# Fitting a minibinder to the helical face of a phasin domain protein

A protein surface that mixes hydrocarbon with charge poses a double problem. A binder has to cover the nonpolar side chains closely, yet any charged group that it shields from water needs a polar partner in return. The site considered here, on a phasin domain-containing protein from a Candidatus Pacearchaeota archaeon, set isoleucine, tryptophan, leucine and methionine beside glutamates and an arginine.

Target sequence: MADEGTLATTAQVLLAIGQNASAAQILEANTNIWILMAESEMERAFGDNIGIVANYGSITAANKQWLATIAANRAAFHAINQNQNSWQLATSQSKLNVCNSIWTGFLSDLKNNKADIVADLGL

Starting sequence of the 88-residue minibinder: SLFAGLSPKQKQVMLKVMGIIMDIAEKTGKSPEEIMKMPPLDILRMVIEFDAENLDEDEKNSLTLKDGEILIEAYPEVKEEFKKARGL

Predicted structure:
Amino acid sequence: MADEGTLATTAQVLLAIGQNASAAQILEANTNIWILMAESEMERAFGDNIGIVANYGSITAANKQWLATIAANRAAFHAINQNQNSWQLATSQSKLNVCNSIWTGFLSDLKNNKADIVADLGL
Amino acid sequence: SLFAGLSPKQKQVMLKVMGIIMDIAEKTGKSPEEIMKMPPLDILRMVIEFDAENLDEDEKNSLTLKDGEILIEAYPEVKEEFKKARGL
């Protein structure tokens, strides 16, 4: 099965999930679902009329890298949150805290600076 | 494969469908994976049922119209069922 995400690759999602993930958590069919969930949440955060995925080709490499970081870590959040049983509790909670910190930082940046961020993306 | 061979614009539409699926999942307690496997007509019926149960009249008309149009764009086969439901 091929990567279905636009903003992040399966490899980037797997890197964000980290070591000792279950077979289900590394299965490409599942990572594709989680990255699409992340991308949907990002599109809603930017706003329905911005179209990050539709306009991806016009975004700079540096900004694509930033978007990939956000998308991959949010997808990893979904993957870990769906099944924490492959890790010790403290490990899974630490992973979730890191993923969520990236996500809430992204949401805070948008809340405070959305127009500047959208303009910087060229959108 | 969910998104195989889709243009960037078509992927954008499918991401809006994913948003609808995530909303239904939150409110029904079903997983997004479960809902994604459902036939598009069943997804539409869940949207219509949710609107009937959870929204006031103004929100209901606005949300149902928007979500229905998104689903029709992604799955043209639901168009007739959506038209029948619009008077609800």

All structures and outcomes described here were predicted by computer, and none was checked by experiment.

In the starting model, the binder's helix 1 lay along a helical stretch of the target running from L36 to R44 and also reached the target loop containing V53 and A54. Helix 2 met the target's I33, W34 and M37, while the binder's N-terminal loop lay against the target's E4. A script chose the swaps, all in the binder. Each variant was compared with the parent, meaning the best design up to that point, and a swap was carried forward only if it improved on that parent.

## Helices 1 and 2 against the target

The first swap, K11H, was expected to hurt badly. In the parent, this helix 1 lysine only grazed the target's T6 and V53, yet with histidine the binder could no longer be placed reliably. Histidine is shorter, stiffer and usually uncharged, so the loss of reach or charge may have mattered, although such slight contacts did not explain so large an effect.

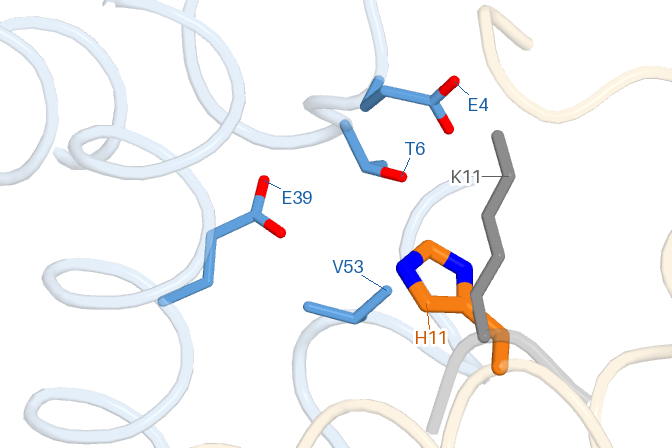
K11H beside the target's E4, T6, E39 and V53, with the old side chain in gray, the new one in orange and target residues in blue, as in all the close-ups. Each close-up shows one of several predicted models, with close polar atoms joined by dashes; a bond that most other predictions lack is treated as absent in the text.

E33Y, in helix 2, was expected to make little difference. The glutamate had rested against the target's I33 and hydrogen-bonded to W34. Tyrosine preserved these interactions and spread its ring over W34, M37 and Q82 as well. Elsewhere, however, the binder's Q12 lost its hydrogen bond to the target's A54 backbone, and the binder's P32 left the target's M37. The local gains may have been offset by these losses, and the parent kept its glutamate.

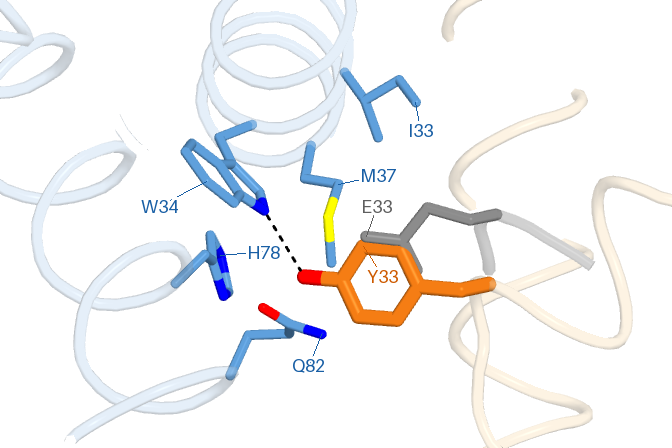
E33Y with the target's I33, W34, M37, H78 and Q82.

D23S was expected to hurt. The aspartate in helix 1 had formed a salt bridge with the target's R44, and the serine variant had no dependable binding geometry. A hydroxyl can accept a hydrogen bond, but it offers arginine no opposite charge and has less reach than the carboxylate, either of which could account for the setback.

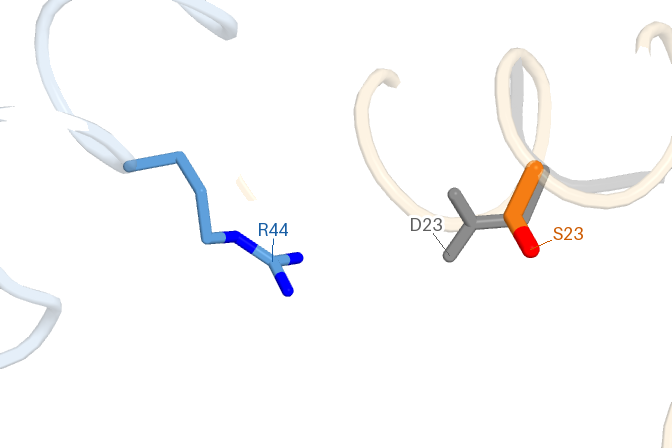
D23S and the target's R44.

A heavy penalty was expected for M18D. This helix 1 methionine had nestled among the target's L36, M37 and S40, and with aspartate the modelled arrangement became uncertain. The swap probably did harm both by removing a flexible nonpolar chain and by putting a charge, which is costly to strip of water, against a largely greasy patch.

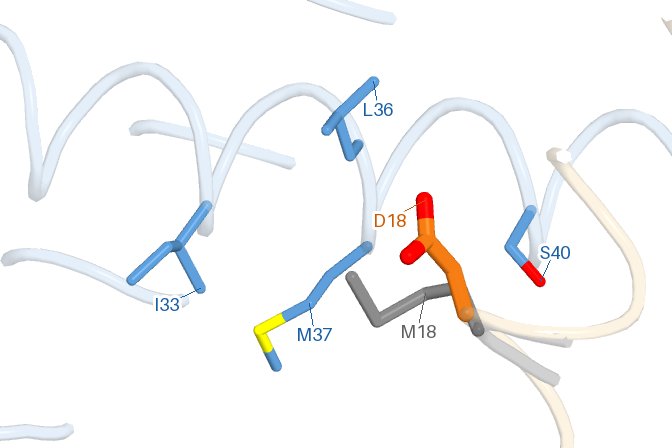
M18D, overlaid on the parent's pose, with the target's I33, L36, M37 and S40.

## Position 16 and the N-terminal loop

K16R was expected neither to help nor to hurt. The lysine, in helix 1, had no persistent partner on the target, and arginine merely brushed the target's D48. Exchanging one long, positive side chain for another left the chemistry much as it had been, and the swap was not kept.

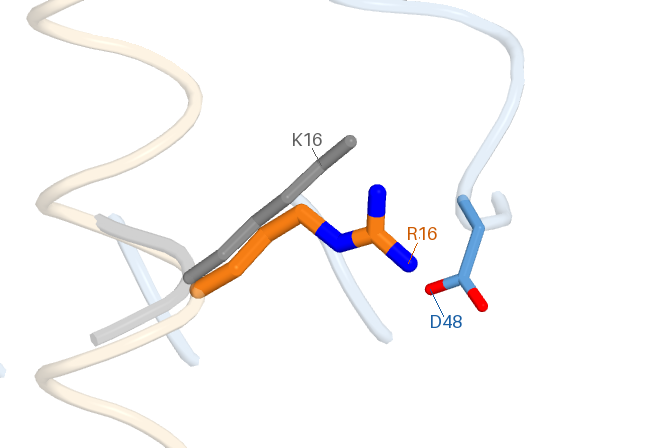
K16R near the target's D48.

L2V likewise left the outlook essentially unchanged. In the N-terminal loop, L2 had used its backbone to hydrogen-bond to the target's E4, whereas valine made only a glancing contact with that residue. The parent's bond appeared dispensable, as is plausible for an exposed interaction that competes with water.

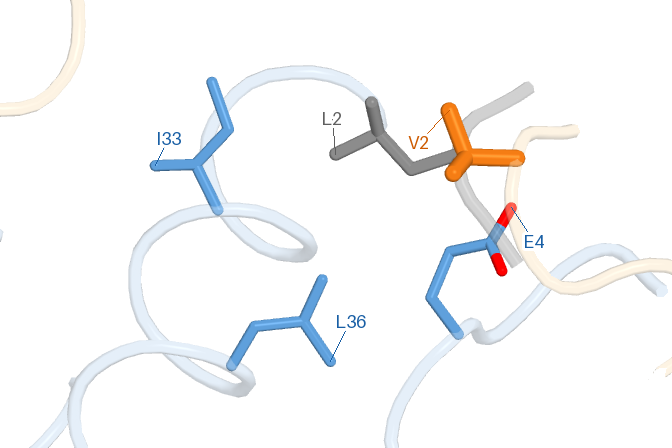
L2V with the target's E4, I33 and L36.

K16L was expected to hurt severely. Although the lysine had held no lasting contact with the target, leucine left the position of the whole binder in doubt. Since arginine had been tolerated, one reasonable inference was that this position needed a positive or at least water-friendly side chain, perhaps because the target's acidic D48 lay nearby. The contacts alone could not settle the matter.

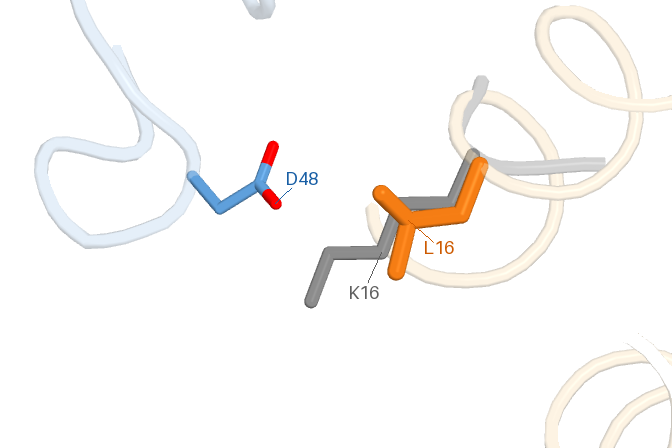
K16L near the target's D48.

For F3R, no appreciable change was expected. The phenylalanine in the N-terminal loop had leaned on the target's E4 and L36. Arginine still touched L36, added G5, hydrogen-bonded to the E4 backbone and formed a salt bridge with E39, its hydrocarbon stem and charged tip suiting this mixed surface.

The binder's L15 also gained contact with the target's E43, but the bonds from binder L2 to target E4 and from binder Q12 to the target's A54 backbone disappeared. A new salt bridge thus brought no net advantage, and phenylalanine stayed.

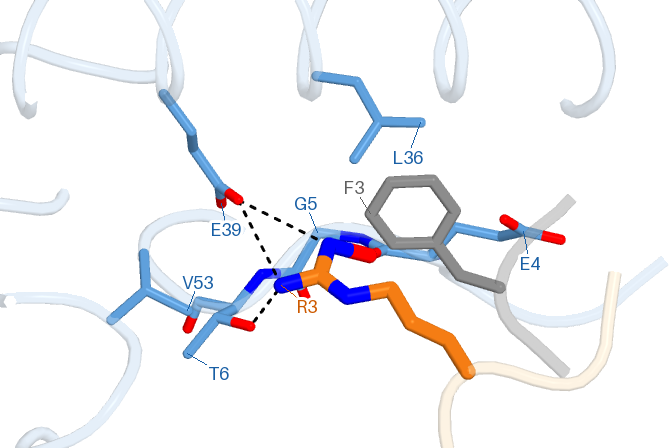
F3R among the target's E4, G5, T6, L36, E39 and V53.

## The contact face of helix 1

M22Q was expected to hurt greatly. The methionine had lain against the target's M37 and E41, and with glutamine no convincing complex emerged. The two side chains are similar in length, so the likely problem was polarity: an amide needs hydrogen-bonding partners that a neighboring methionine supplies poorly.

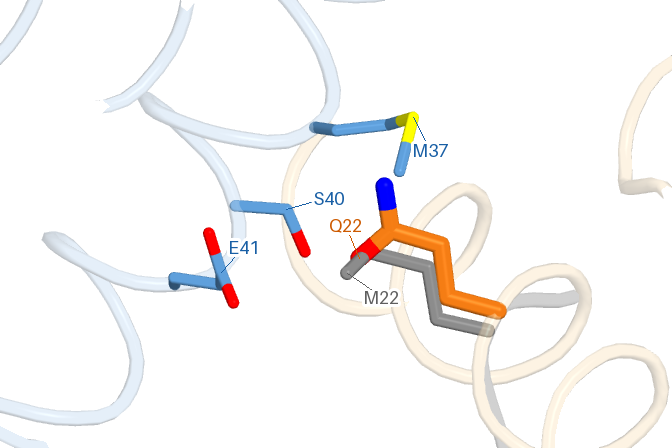
M22Q, superimposed on the parent's pose, with the target's M37, S40 and E41.

D23N, too, was expected to hurt. The salt bridge to the target's R44 was no longer possible, and the binder's placement became unreliable. Asparagine nearly matches aspartate in size and shape but is neutral. Taken with the serine variant, this pointed to negative charge as the useful property at position 23.

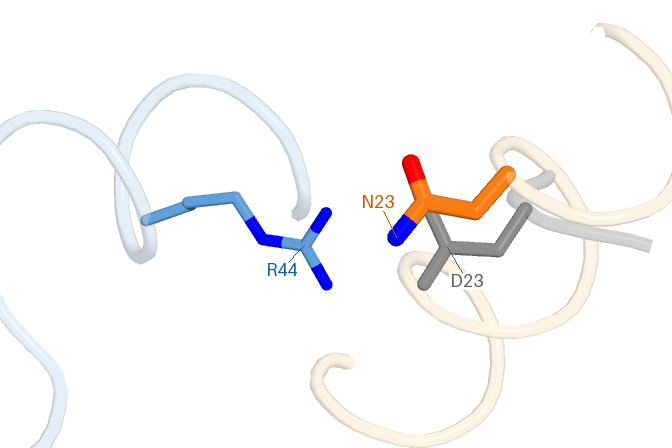
D23N and the target's R44.

M22L was expected to hurt, though less than the glutamine swap. Leucine retained the methionine's contacts with the target's M37 and E41, but the interface shifted elsewhere. The binder's K11 gained hydrogen bonds to the target's T6 and E4 backbone, along with a salt bridge to E39. Meanwhile, the binder's L2 lost its bond to E4, and its P8 and Q12 lost, respectively, their packing and backbone hydrogen bond at the target's A54.

Nonpolar character alone was apparently insufficient at position 22. Methionine's slender, unbranched chain may have fitted in a way that branched leucine could not.

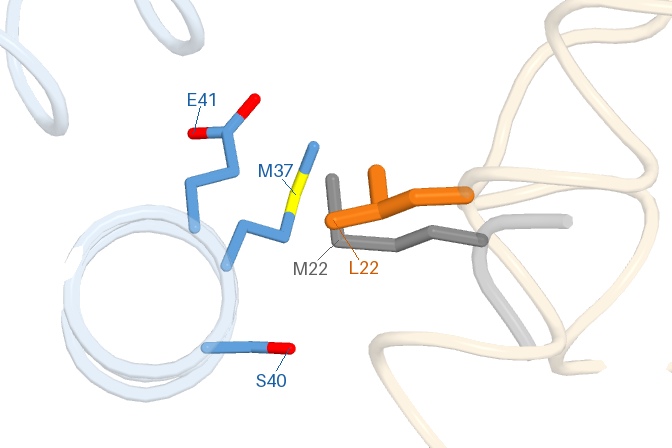
M22L with the target's M37, S40 and E41.

With K11A, the expected harm was again large. The lysine's light touch on the target's T6 and V53 gave way to a complex with no well-defined arrangement. Alanine is small and favors helices, so crowding was an unlikely cause. Its failure alongside histidine suggested that lysine supplied something useful, presumably length or charge.

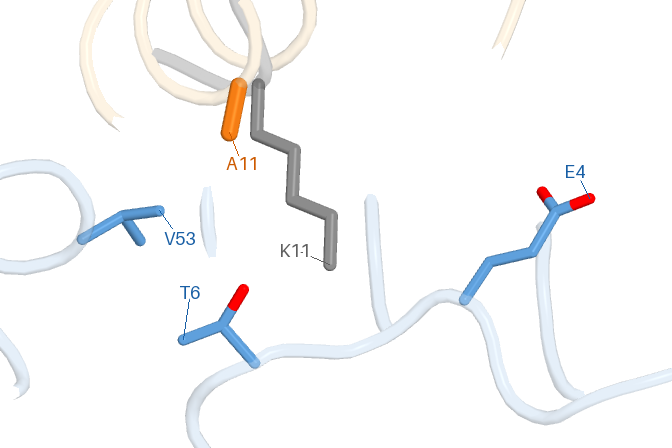
K11A, laid over the parent's pose, with the target's E4, T6 and V53.

## Helix 2, the N-terminal loop and helix 4

P32V was expected to help, and this variant became the parent. Like proline, valine sat against the target's M37, while the neighboring binder residue E33 lost its hydrogen bond to the target's W34. The contacts therefore offered no clear explanation. Valine may have presented a better-shaped nonpolar surface to M37, or removing the proline ring may have let helix 2 settle differently.

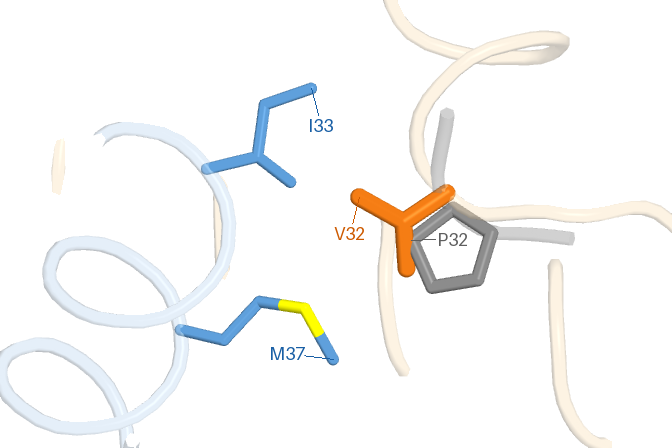
P32V beside the target's I33 and M37.

On this new parent, A4L was expected to have no real effect. The alanine in the N-terminal loop had skimmed the target's E4, and leucine just as lightly skimmed the target's A2. The larger side chain seemed to find no pocket to fill, and it was not retained.

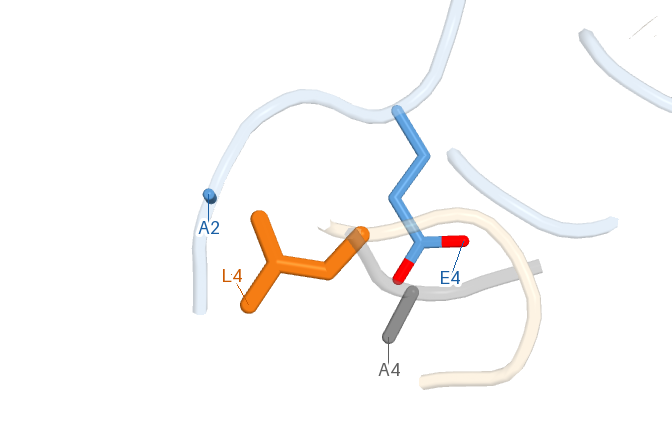
A4L with the target's A2 and E4.

A4S was also expected to be neutral. Serine gave up the alanine's faint contact with the target's E4 and found no regular partner. With both a larger nonpolar residue and a small polar one tolerated, position 4 appeared to contribute little to the interface.

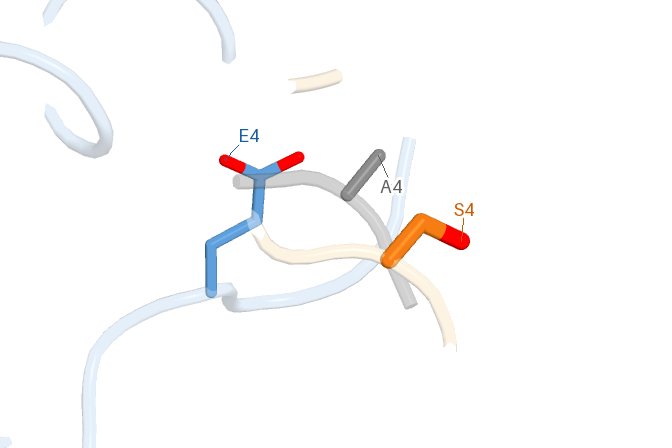
A4S near the target's E4.

I72F was expected to help greatly, and it joined P32V in the parent. Neither isoleucine nor phenylalanine at this helix 4 position made sustained contact with the target. The changes appeared elsewhere: the binder's K11 hydrogen-bonded to the target's T6, its E33 recovered the bond to the target's W34, and its N61 came to rest against the target's R44.

The benefit was therefore presumably indirect. The larger aromatic ring may have altered packing within the binder and so presented its binding face more favorably, although the contacts did not establish that mechanism.

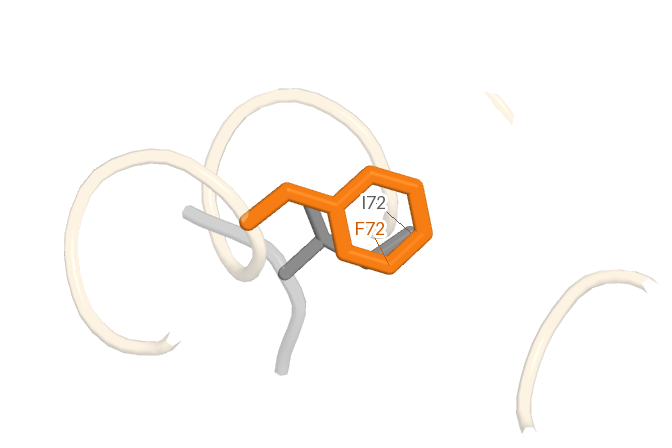
I72F, with the previous binder overlaid on the new pose and no target residue close enough to be drawn.

## The interface rim and helix 5

E33L was expected to leave matters much as they stood. The glutamate had touched the target's I33 and hydrogen-bonded to W34, whereas leucine made packing contacts with N30, I33, W34 and Q82. At the same time, the binder's Q12 lost its contact with the target's G51 and its hydrogen bonds to E43 and the A54 backbone. As with tyrosine, broader coverage here coincided with losses at Q12, which suggested a trade between separate parts of the interface. Glutamate remained.

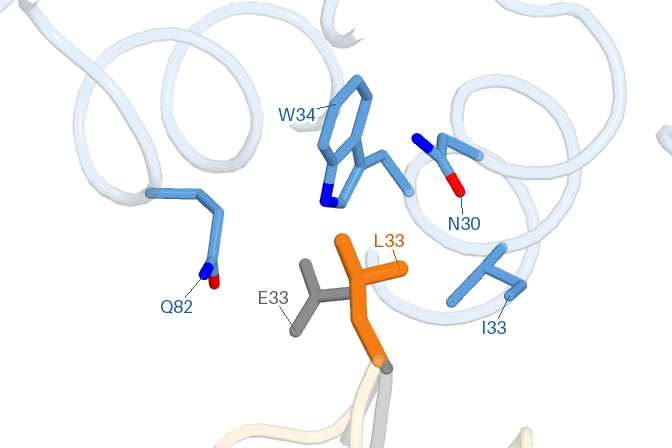
E33L with the target's N30, I33, W34 and Q82.

K11N was expected to hurt. In this parent, the helix 1 lysine hydrogen-bonded to the target's T6 and E4 backbone and lay against V53. Asparagine kept only marginal contact with T6 and V53. Although it can donate hydrogen bonds, it was probably too short to reach these partners, and it lacked the charge. Histidine and alanine had shared those shortcomings.

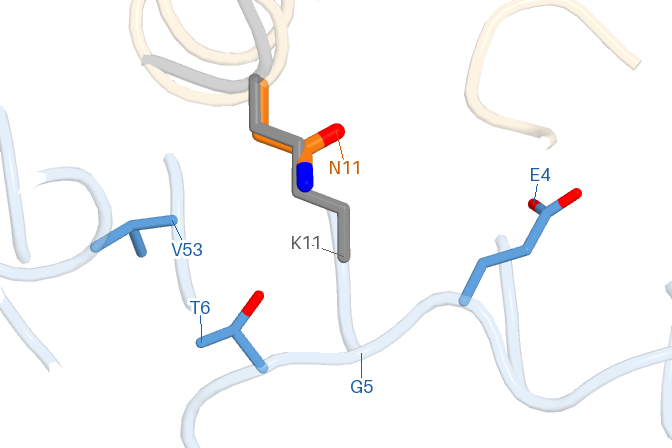
K11N with the target's E4, G5, T6 and V53.

R86F was expected to bring neither gain nor loss. This helix 5 position had no consistent contact with the target as either arginine or phenylalanine. A salt bridge appeared between the binder's K16 and the target's D48, but without an overall benefit, and the swap was not kept.

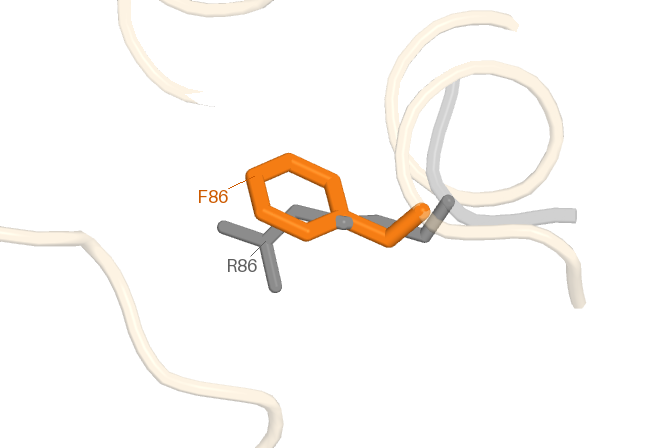
R86F, with no target residue near enough to be drawn.

## What the target wants from a binder

The best design was P32V/I72F. It had a confidently modelled interface and was predicted to be far better than the starting binder.

Final sequence: SLFAGLSPKQKQVMLKVMGIIMDIAEKTGKSVEEIMKMPPLDILRMVIEFDAENLDEDEKNSLTLKDGEILFEAYPEVKEEFKKARGL

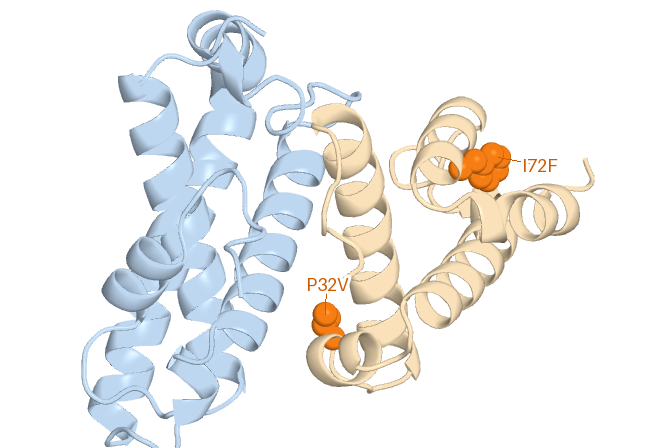
The whole final complex, with the target in pale blue, the binder in pale orange and the side chains changed by P32V/I72F as orange spheres.

The predictions favored a flexible, nonpolar center on helix 1, with the binder's M18 and M22 covering the target's L36 and M37 and their neighbors. Valine was preferred to proline at binder position 32, also against M37. The binder's L15 and G19 lay along the same target helix, Q12 linked the target's E43 and A54, and M36 covered the target's I33, though none of these binder positions was varied.

Around that center, the models favored specific charged side chains: aspartate at 23 for the target's R44, a long lysine at 11 for T6 and the E4 backbone, and lysine or arginine at 16, near D48. Away from the target, they preferred phenylalanine at 72. Binder positions 2, 3, 4, 33 and 86 tolerated the swaps tried, and added contacts there brought no predicted gain. The changes to avoid, according to the predictions, were a charge at 18, a polar or branched replacement at 22, a neutral residue at 23, a shorter uncharged one at 11, and a nonpolar one at 16.